Shaping a minibinder for a bacterial serine/threonine protein kinase

The surface this binder covers has two parts: a helix bearing aromatic and charged side chains, and neighbouring strands where small hydrophobic residues sit among arginines. A lysine-bearing loop lies at one edge. The target is a bacterial serine/threonine protein kinase, possibly just one domain of it.

Target sequence: MKHIIISLFLLGFAACGHVNFEPPEGFIELRKSDTVLRLVASDASALRVTYRENKKNGTTQFWAEIFKRELTEFKGYKLVKEEPFREKAGVIFELLAPFNNSEFHYTVAVLTNEDDVYVIELGAEKAVYDKHRKAFLDLVTTIYKDEIK

The 81-residue binder meets it mainly with two helices and the loop between them.

Starting sequence: MREITEEDVEDFIEFVEDWYEMFIAEGLFDDEDEELDYDELESFLRQLFELFLREYGIGPSDKEDEIVRRAYERVKRRLRR

The predicted pose of the binder on its target:
Amino acid sequence: MKHIIISLFLLGFAACGHVNFEPPEGFIELRKSDTVLRLVASDASALRVTYRENKKNGTTQFWAEIFKRELTEFKGYKLVKEEPFREKAGVIFELLAPFNNSEFHYTVAVLTNEDDVYVIELGAEKAVYDKHRKAFLDLVTTIYKDEIK
Amino acid sequence: MREITEEDVEDFIEFVEDWYEMFIAEGLFDDEDEELDYDELESFLRQLFELFLREYGIGPSDKEDEIVRRAYERVKRRLRR
Repeated sequence: MKHIIISLFLLGFAACGHVNFEPPEGFIELRKSDTVLRLVASDASALRVTYRENKKNGTTQFWAEIFKRELTEFKGYKLVKEEPFREKAGVIFELLAPFNNSEFHYTVAVLTNEDDVYVIELGAEKAVYDKHRKAFLDLVTTIYKDEIK
Repeated sequence: MREITEEDVEDFIEFVEDWYEMFIAEGLFDDEDEELDYDELESFLRQLFELFLREYGIGPSDKEDEIVRRAYERVKRRLRR
């Protein structure tokens, strides 16, 4: 009974997961799991949203410091800017990374509350990075309003 | 600052597993997987341990080397599947 099996799958999975966000302008959904959403633009720029439970109620500064050290010390990215987002609810890092033959802009938002951690990443080449900043900030703001606030 | 407990050690190891899954499972682009060298991973895990102690008000431990190695072995076990 092919029709019954298809209907059961559609009904059973419609509301699961932590990353059910609409793609911002210029991006389409590439893949989605319960905890990871991947979006792509036509110029190959990428957005990723990752969810994790904040089991021990770690502060935003704790999580942000972990990501900053990973990106600057292991990956060797150059930190350009670090600023708070909505006071203690988040931090945004802007970094430069040498991928391929061009300079790559990498931006990370870390958002937390007592129970949840969201990490939002944008990766784009220098030539197209500025046109995607609004889409990134719109997505971060949506996640903040819906899941962190 | 209070003394570290075995529960704190397990909480730290779970934090390391969460970090591993955020960074190792997939990169931002599908072709950005990087293998971590043991010495680089161990050094980073020591940094994570010291951040963890500070965050949760836990005093220094003379068993840091042992705790970091336990965290590394937990991550390594997941790699073997």

Nothing here is measured in a lab; every structure and outcome is a computed prediction. Each design adds swaps to the current lead, initially the starting sequence, and is compared with it.

The first design combines F29T, F44G and F52L. The binder's loop residue Phe29 rests on target Ala46, Phe104 and Gly123. In its second helix, Phe44 covers target Arg69, Glu70 and Phe74, and Phe52 touches target Lys56. Do you think predicted affinity goes up or down? Down, sharply. No reliable pose emerges, probably because three aromatic contacts shrink or vanish together.

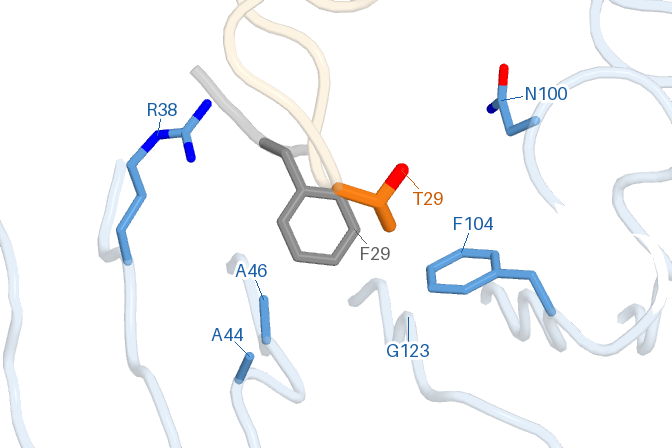
F29T near target Ala46, Phe104 and Gly123, with the old side chain gray, the new one orange and target residues blue. The close-ups each come from a single predicted structure, whose polar contacts are dashed; some don't hold up in repeat predictions, and the text doesn't count them.

Next come D11S and E21P in the first helix, where Asp11 forms a salt bridge with target Lys56 and Glu21 grazes target Arg52. Does this raise, lower or preserve predicted binding? It lowers it. Ser11 still touches the lysine but cannot pair with its charge, and proline tends to disrupt helices, so either could be responsible.

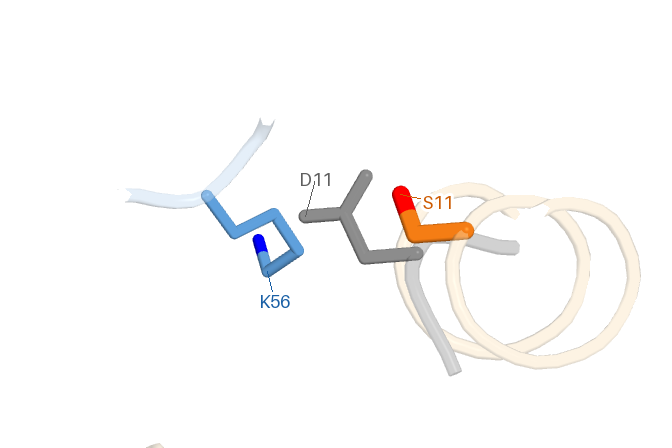
D11S beside target Lys56.

Now take M22L, F23T and Q47L. In the first helix, Met22 touches target Arg52 and Phe67, and Phe23 touches target Phe67 and Glu70. In the second, Gln47 hydrogen-bonds to target Arg69 and Glu73. Would the model see a gain or a loss? Neither, really. Leu22 reaches further across the strands, and Thr23 hydrogen-bonds to target Glu70, while Leu47 gives up glutamine's bonds. These changes may cancel.

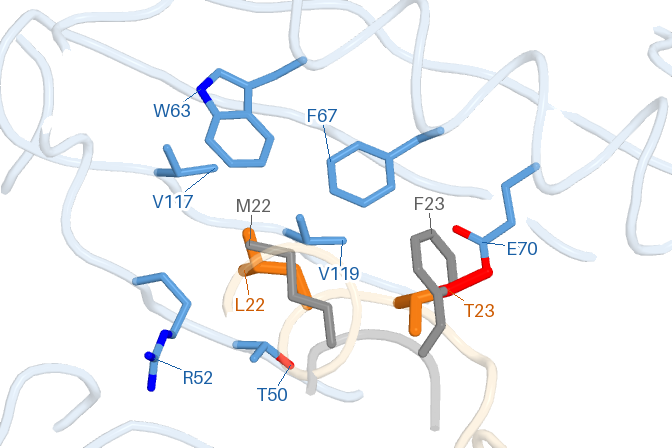
M22L and F23T among target Thr50, Trp63, Phe67, Glu70 and Val119.

Consider D18F, L28I and E32D. The binder's Asp18 and Glu32 only skim target Arg52 and Phe99, respectively. Its loop residue Leu28 nestles against target Ala46, Arg48, Tyr106 and Glu121, with a backbone hydrogen bond to Arg38. How would you sum up the predicted effect? Reduced binding. Phe18 gains packing on target Thr50, Arg52 and Trp63, but Ile28 loses both arginine contacts, suggesting that its earlier branching fits this spot less well.

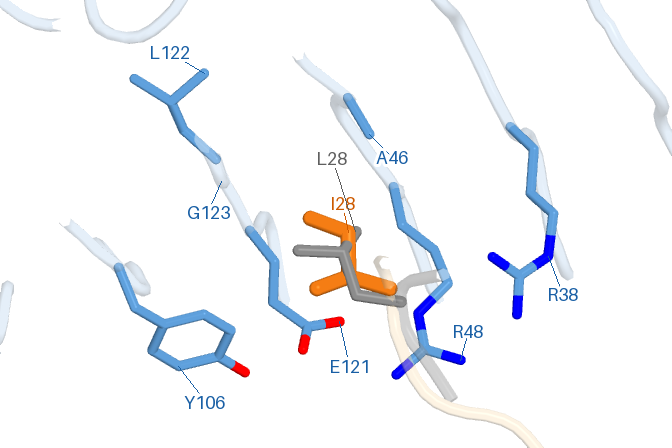
L28I among target Arg38, Ala46, Arg48, Tyr106 and Glu121.

Another design makes E21D, L48V and L51F. Glu21 lies at the fringe by target Arg52. In the second helix, Leu48 touches target Ile66, and Leu51 meets target Phe62, Glu65 and Arg69. Is predicted binding impaired? Yes, badly. Val48 and Phe51 keep those partners, and Phe51 adds Ile66, so the contacts do not explain the drop.

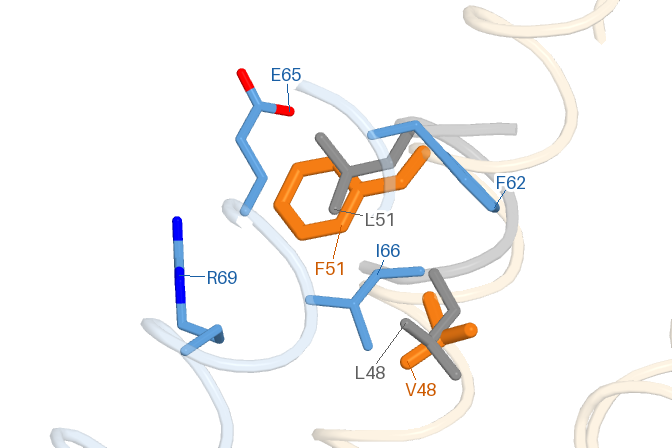
L51F and L48V against target Phe62, Glu65, Ile66 and Arg69.

Try F15M, E55R and Y56N. The first helix's Phe15 lies against target Phe62 and Trp63. In the second helix, Glu55 hydrogen-bonds to target Thr59, and Tyr56 leans on target Lys56 and Gly58. Which way would you expect modelled affinity to move? Far down. The binder finds no dependable placement. Arginine is poorly suited to replace glutamate as a hydrogen-bond acceptor, though losing two rings may matter too.

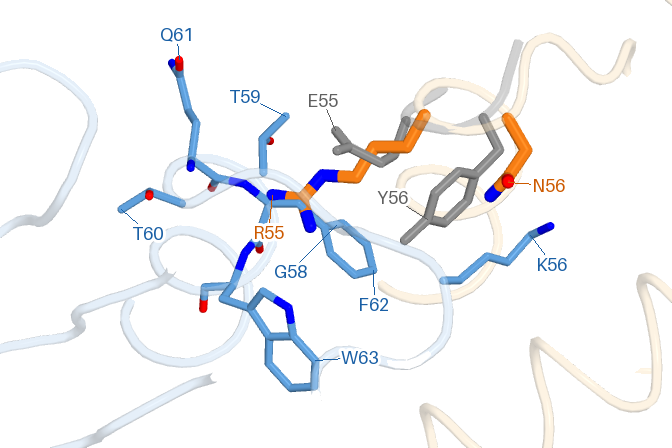
E55R and Y56N, laid onto the earlier pose, near target Lys56, Gly58, Thr59 and Phe62.

The next design replaces three phenylalanines through F15V, F23T and F44M. All face the target's helix: Phe15 meets its Phe62 and Trp63, Phe23 its Phe67 and Glu70, and Phe44 its Arg69, Glu70 and Phe74. Is predicted binding raised, lowered or preserved? Raised, and this becomes the current lead. The smaller side chains keep those contacts, and Thr23 adds a hydrogen bond to target Glu70. Binder Trp19 gains target Ile66, and binder Glu14 pairs with target Lys55. Less bulk may let the helices settle together, but no swap can be credited alone.

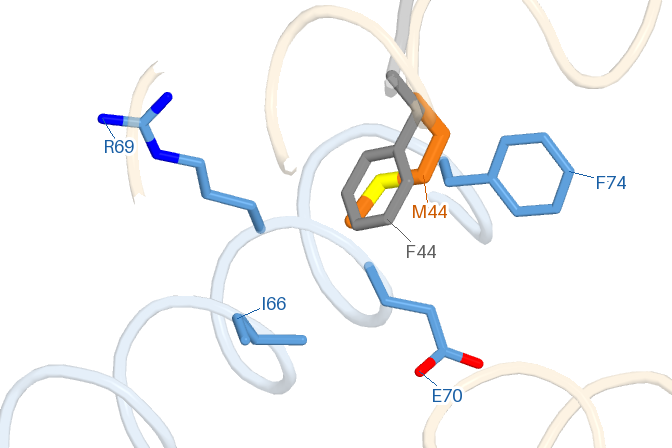
F44M beside target Ile66, Arg69, Glu70 and Phe74.

Onto this lead go R2A, D18E and F52H. The binder's Arg2 sits near the like charge of target Lys56, its Asp18 now pairs with target Arg52, and its Phe52 touches target Lys56 and Phe62. Is that a predicted gain or loss? A large loss. Ala2 leaves the interface and Glu18 keeps the salt bridge, but His52 hardly reaches Phe62, and binder Val15 loses target Trp63. The more polar histidine is a plausible cause.

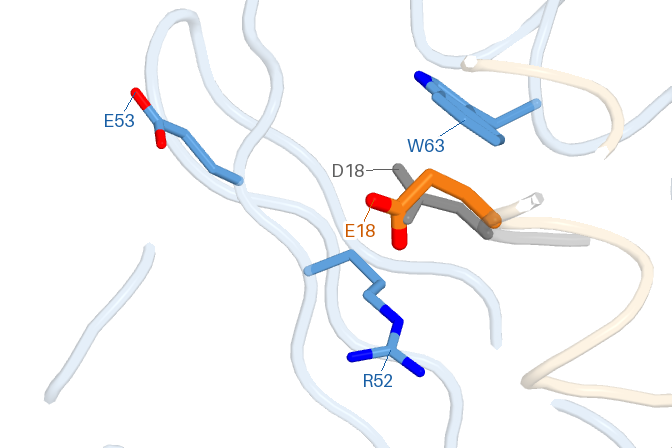
D18E near target Arg52, Glu53 and Trp63.

Now consider W19Q and L28K. The binder's Trp19 covers target Ile66, Phe67 and Glu70, hydrogen-bonding to the last, while its Leu28 sits on the strands by target Ala46 and Tyr106. What is the predicted consequence? Greatly reduced binding. The pose shifts, and although Gln19 retains its neighbours, Lys28 makes no lasting contact. A positive charge probably suits neither this hydrophobic spot nor the arginines flanking it.

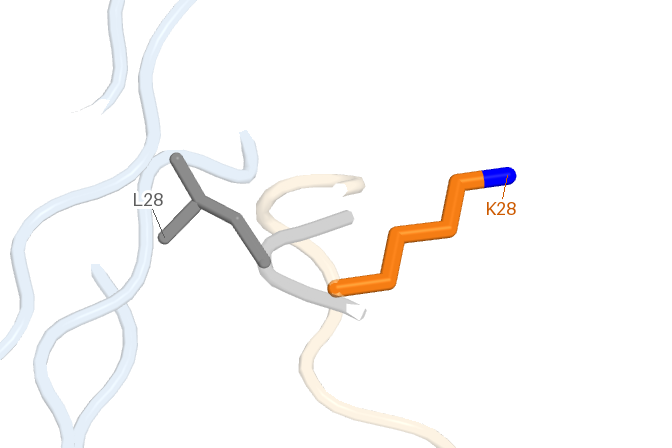
L28K, with the old binder laid onto the new pose and no target residue close enough to draw.

With E14K and R54Y, the binder changes Glu14, which pairs with target Lys55, and Arg54, which lies near the like charge of target Arg69. Does modelled binding suffer? Yes, severely. Neither new residue holds on to the target. Turning an attraction to Lys55 into a possible repulsion may outweigh any relief near Arg69.

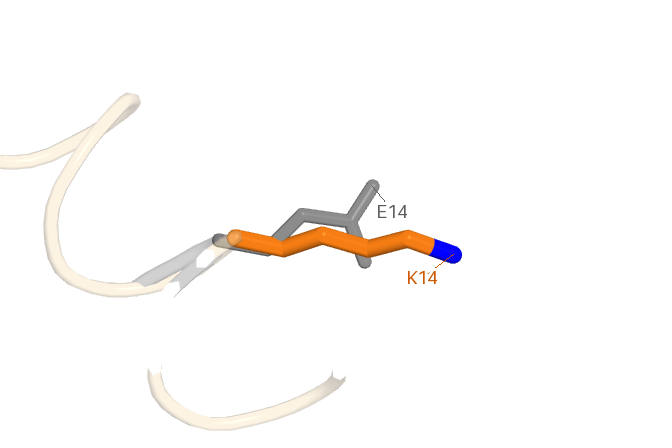
E14K, with the old binder laid onto the new pose and no target residue within drawing range.

Take E32Q and L51Q. The binder's Glu32 has no stable partner, whereas its Leu51 spans target Phe62, Glu65, Ile66 and Arg69. Would you guess predicted affinity rises or falls? It falls steeply. Gln32 stays uninvolved. Gln51 hydrogen-bonds to Arg69 and the Phe62 backbone but lets go of Glu65 and Ile66, suggesting that polar bonds cannot replace leucine's fit.

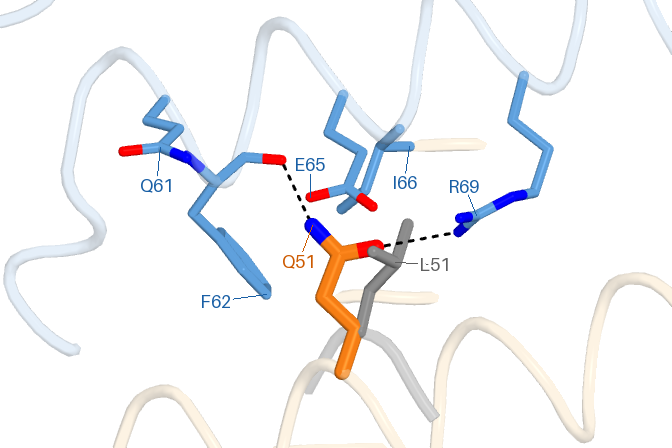
L51Q among target Phe62, Glu65, Ile66 and Arg69.

The following design has M22L and M44F. The binder's Met22 now touches target Thr50, Arg52, Trp63 and Phe67, with a backbone bond to Arg48. Its Met44 covers target Arg69, Glu70 and Phe74. Do these swaps raise, lower or preserve computed binding? They roughly preserve it, and the lead stays. Leu22 trades the backbone bond for contacts with target Tyr51 and Val119, and Phe44 keeps methionine's partners. Both sites seem to accept more than one hydrophobic shape.

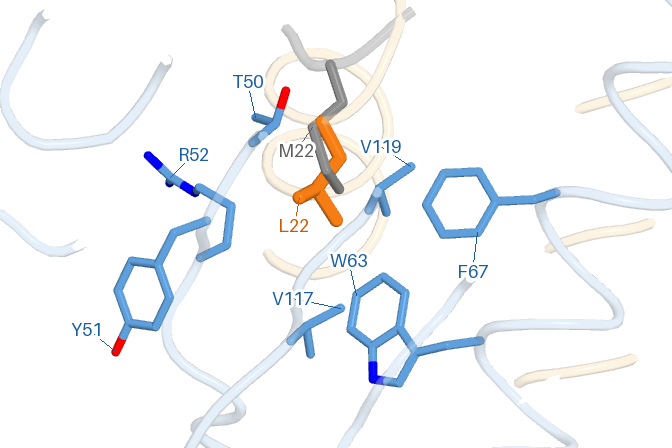
M22L among target Thr50, Arg52, Trp63, Phe67 and Val119.

Next are E14R and E26K. The binder's Glu14 pairs with target Lys55, and its loop residue Glu26 with target Arg31 and Arg38. Should the model find a gain or a loss? A heavy loss. No trustworthy pose forms, plausibly because both swaps present positive charge to a positive surface.

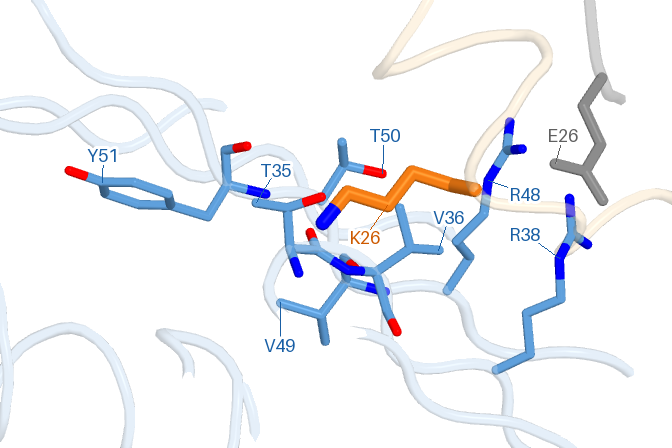
E26K, laid onto the earlier pose, near target Val36, Arg38 and Arg48.

Then come E26A and Y56F. Besides its two salt bridges, the binder's Glu26 makes a backbone bond to target Arg48. Its Tyr56 touches target Lys56 and Phe62 and hydrogen-bonds to the Gly58 backbone. How would you summarise the prediction? Weaker binding. Ala26 keeps only the backbone bond, and Phe56 keeps only the packing. Either lost polar interaction could account for it.

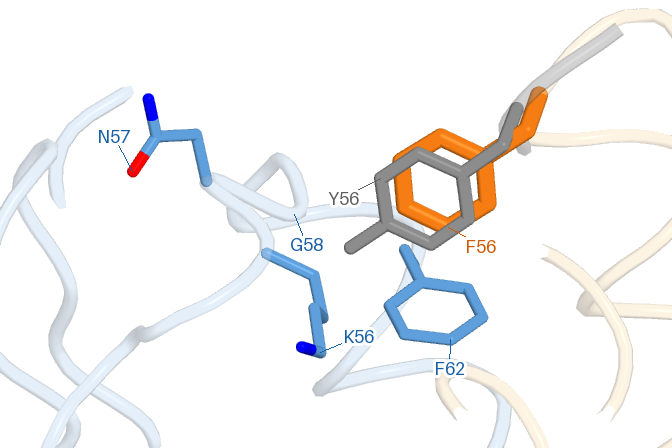
Y56F near target Lys56, Gly58 and Phe62.

Two tyrosines enter the second helix with E40Y and L51Y. Glu40 just brushes target Phe74, and Leu51 sits between target Phe62, Glu65, Ile66 and Arg69. Is predicted binding harmed? Yes, greatly. The complex has no convincing pose. Designs with phenylalanine, glutamine or tyrosine at binder position 51 all fare poorly, hinting that leucine's size and nonpolar character both matter, though each carries other swaps.

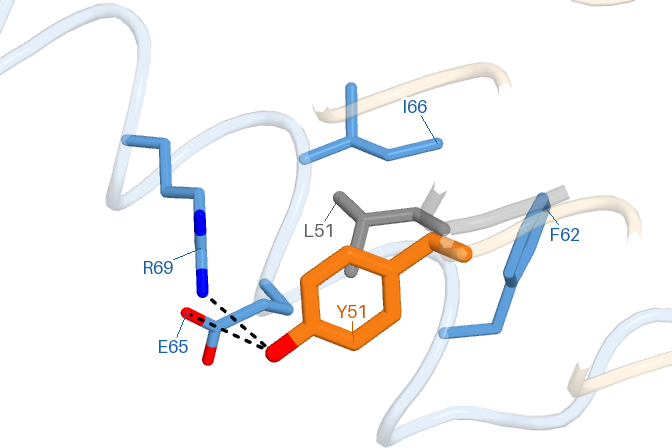
L51Y beside target Phe62, Glu65, Ile66 and Arg69.

F52A and E55D shorten two side chains in the same helix. Phe52 touches target Lys56 and Phe62, and Glu55 hydrogen-bonds to both the side chain and backbone of target Thr59. Do you expect computed affinity to go up or down? Down, a long way. Ala52 scarcely meets Phe62, and Asp55 loses Thr59. Aspartate keeps the charge, so reach may be what is missing, along with the lost ring.

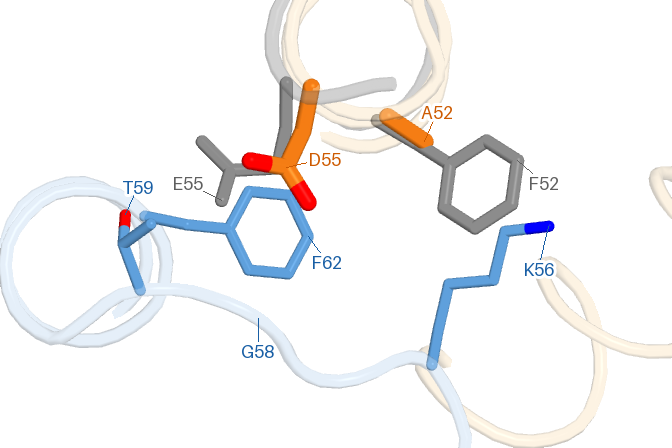
E55D and F52A near target Lys56, Thr59 and Phe62.

Now Y56F returns alongside D18S. The binder's Tyr56 bonds to the backbone of target Gly58, and its Asp18 pairs with target Arg52. Is predicted binding raised, lowered or preserved? About preserved, so the lead is unchanged. Ser18 hydrogen-bonds to Arg52 and touches target Trp63, while Phe56 rests on target Lys56, Gly58 and Phe62. The tyrosine hydroxyl looks dispensable, which makes E26A the likelier cause of the earlier drop with Y56F.

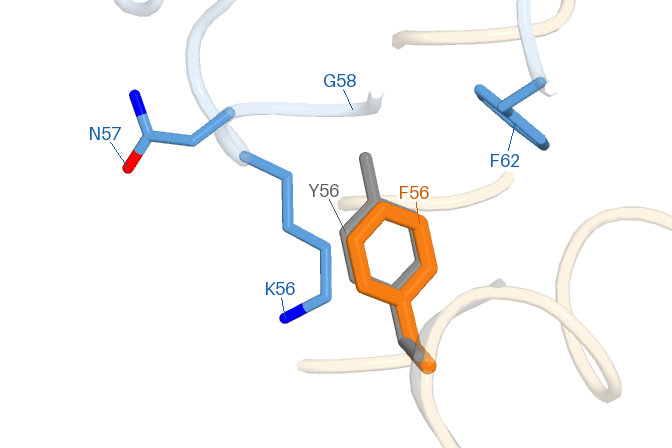
Y56F against target Lys56, Gly58 and Phe62.

Consider D30S and L48I. The binder's loop residue Asp30 pairs with target Arg31, and its Leu48 touches target Ile66. Would this be a predicted gain or loss? A gain, and it becomes the current lead. Ser30 gives up the salt bridge and makes a backbone bond to target Arg38. Ile48 stays on Ile66, which binder Met44 now reaches too, although binder Glu14 loses its pairing with target Lys55. A better-seated loop or snugger helix packing could explain the improvement.

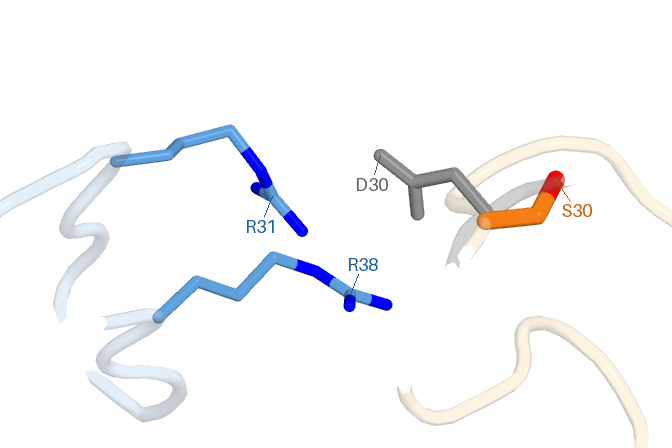
D30S near target Arg31 and Arg38.

That design is the best overall. It carries F15V, F23T, D30S, F44M and L48I, and its interface is predicted with confidence, though real binding remains unknown.

Final sequence: MREITEEDVEDFIEVVEDWYEMTIAEGLFSDEDEELDYDELESMLRQIFELFLREYGIGPSDKEDEIVRRAYERVKRRLRR

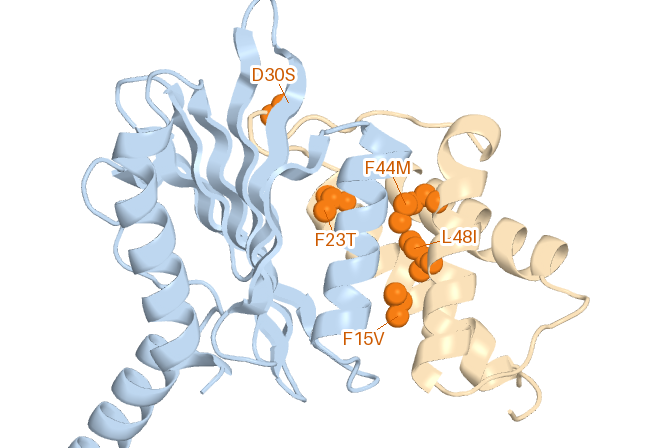
The final complex, with the target pale blue, the binder pale orange and side chains that differ from the start as orange spheres.

Because swaps came in groups, the lessons for single positions are inferences. Over the target's helix, from Phe62 to Phe74, the predictions favor well-fitted hydrophobic side chains on the binder: Val15, Trp19, Ile48, Leu51 and Phe52, with methionine or leucine at 22 and methionine or phenylalanine at 44. The binder's Thr23 adds a hydrogen bond to target Glu70. On the strands, they favor binder Leu28 and Phe29, in a loop whose backbone bonds to target Arg38 and Arg48.

Around this core, the predictions favor binder acids facing the target's positive charges, Asp11 by Lys56 and Glu26 by Arg31 and Arg38, and the full length of binder Glu55 to reach target Thr59. Serine serves at binder positions 18 and 30. They disfavor positive charge at binder positions 14, 26, 28 and 55, aromatic or polar replacements for Leu51, shrinking Phe52, and proline within the first helix.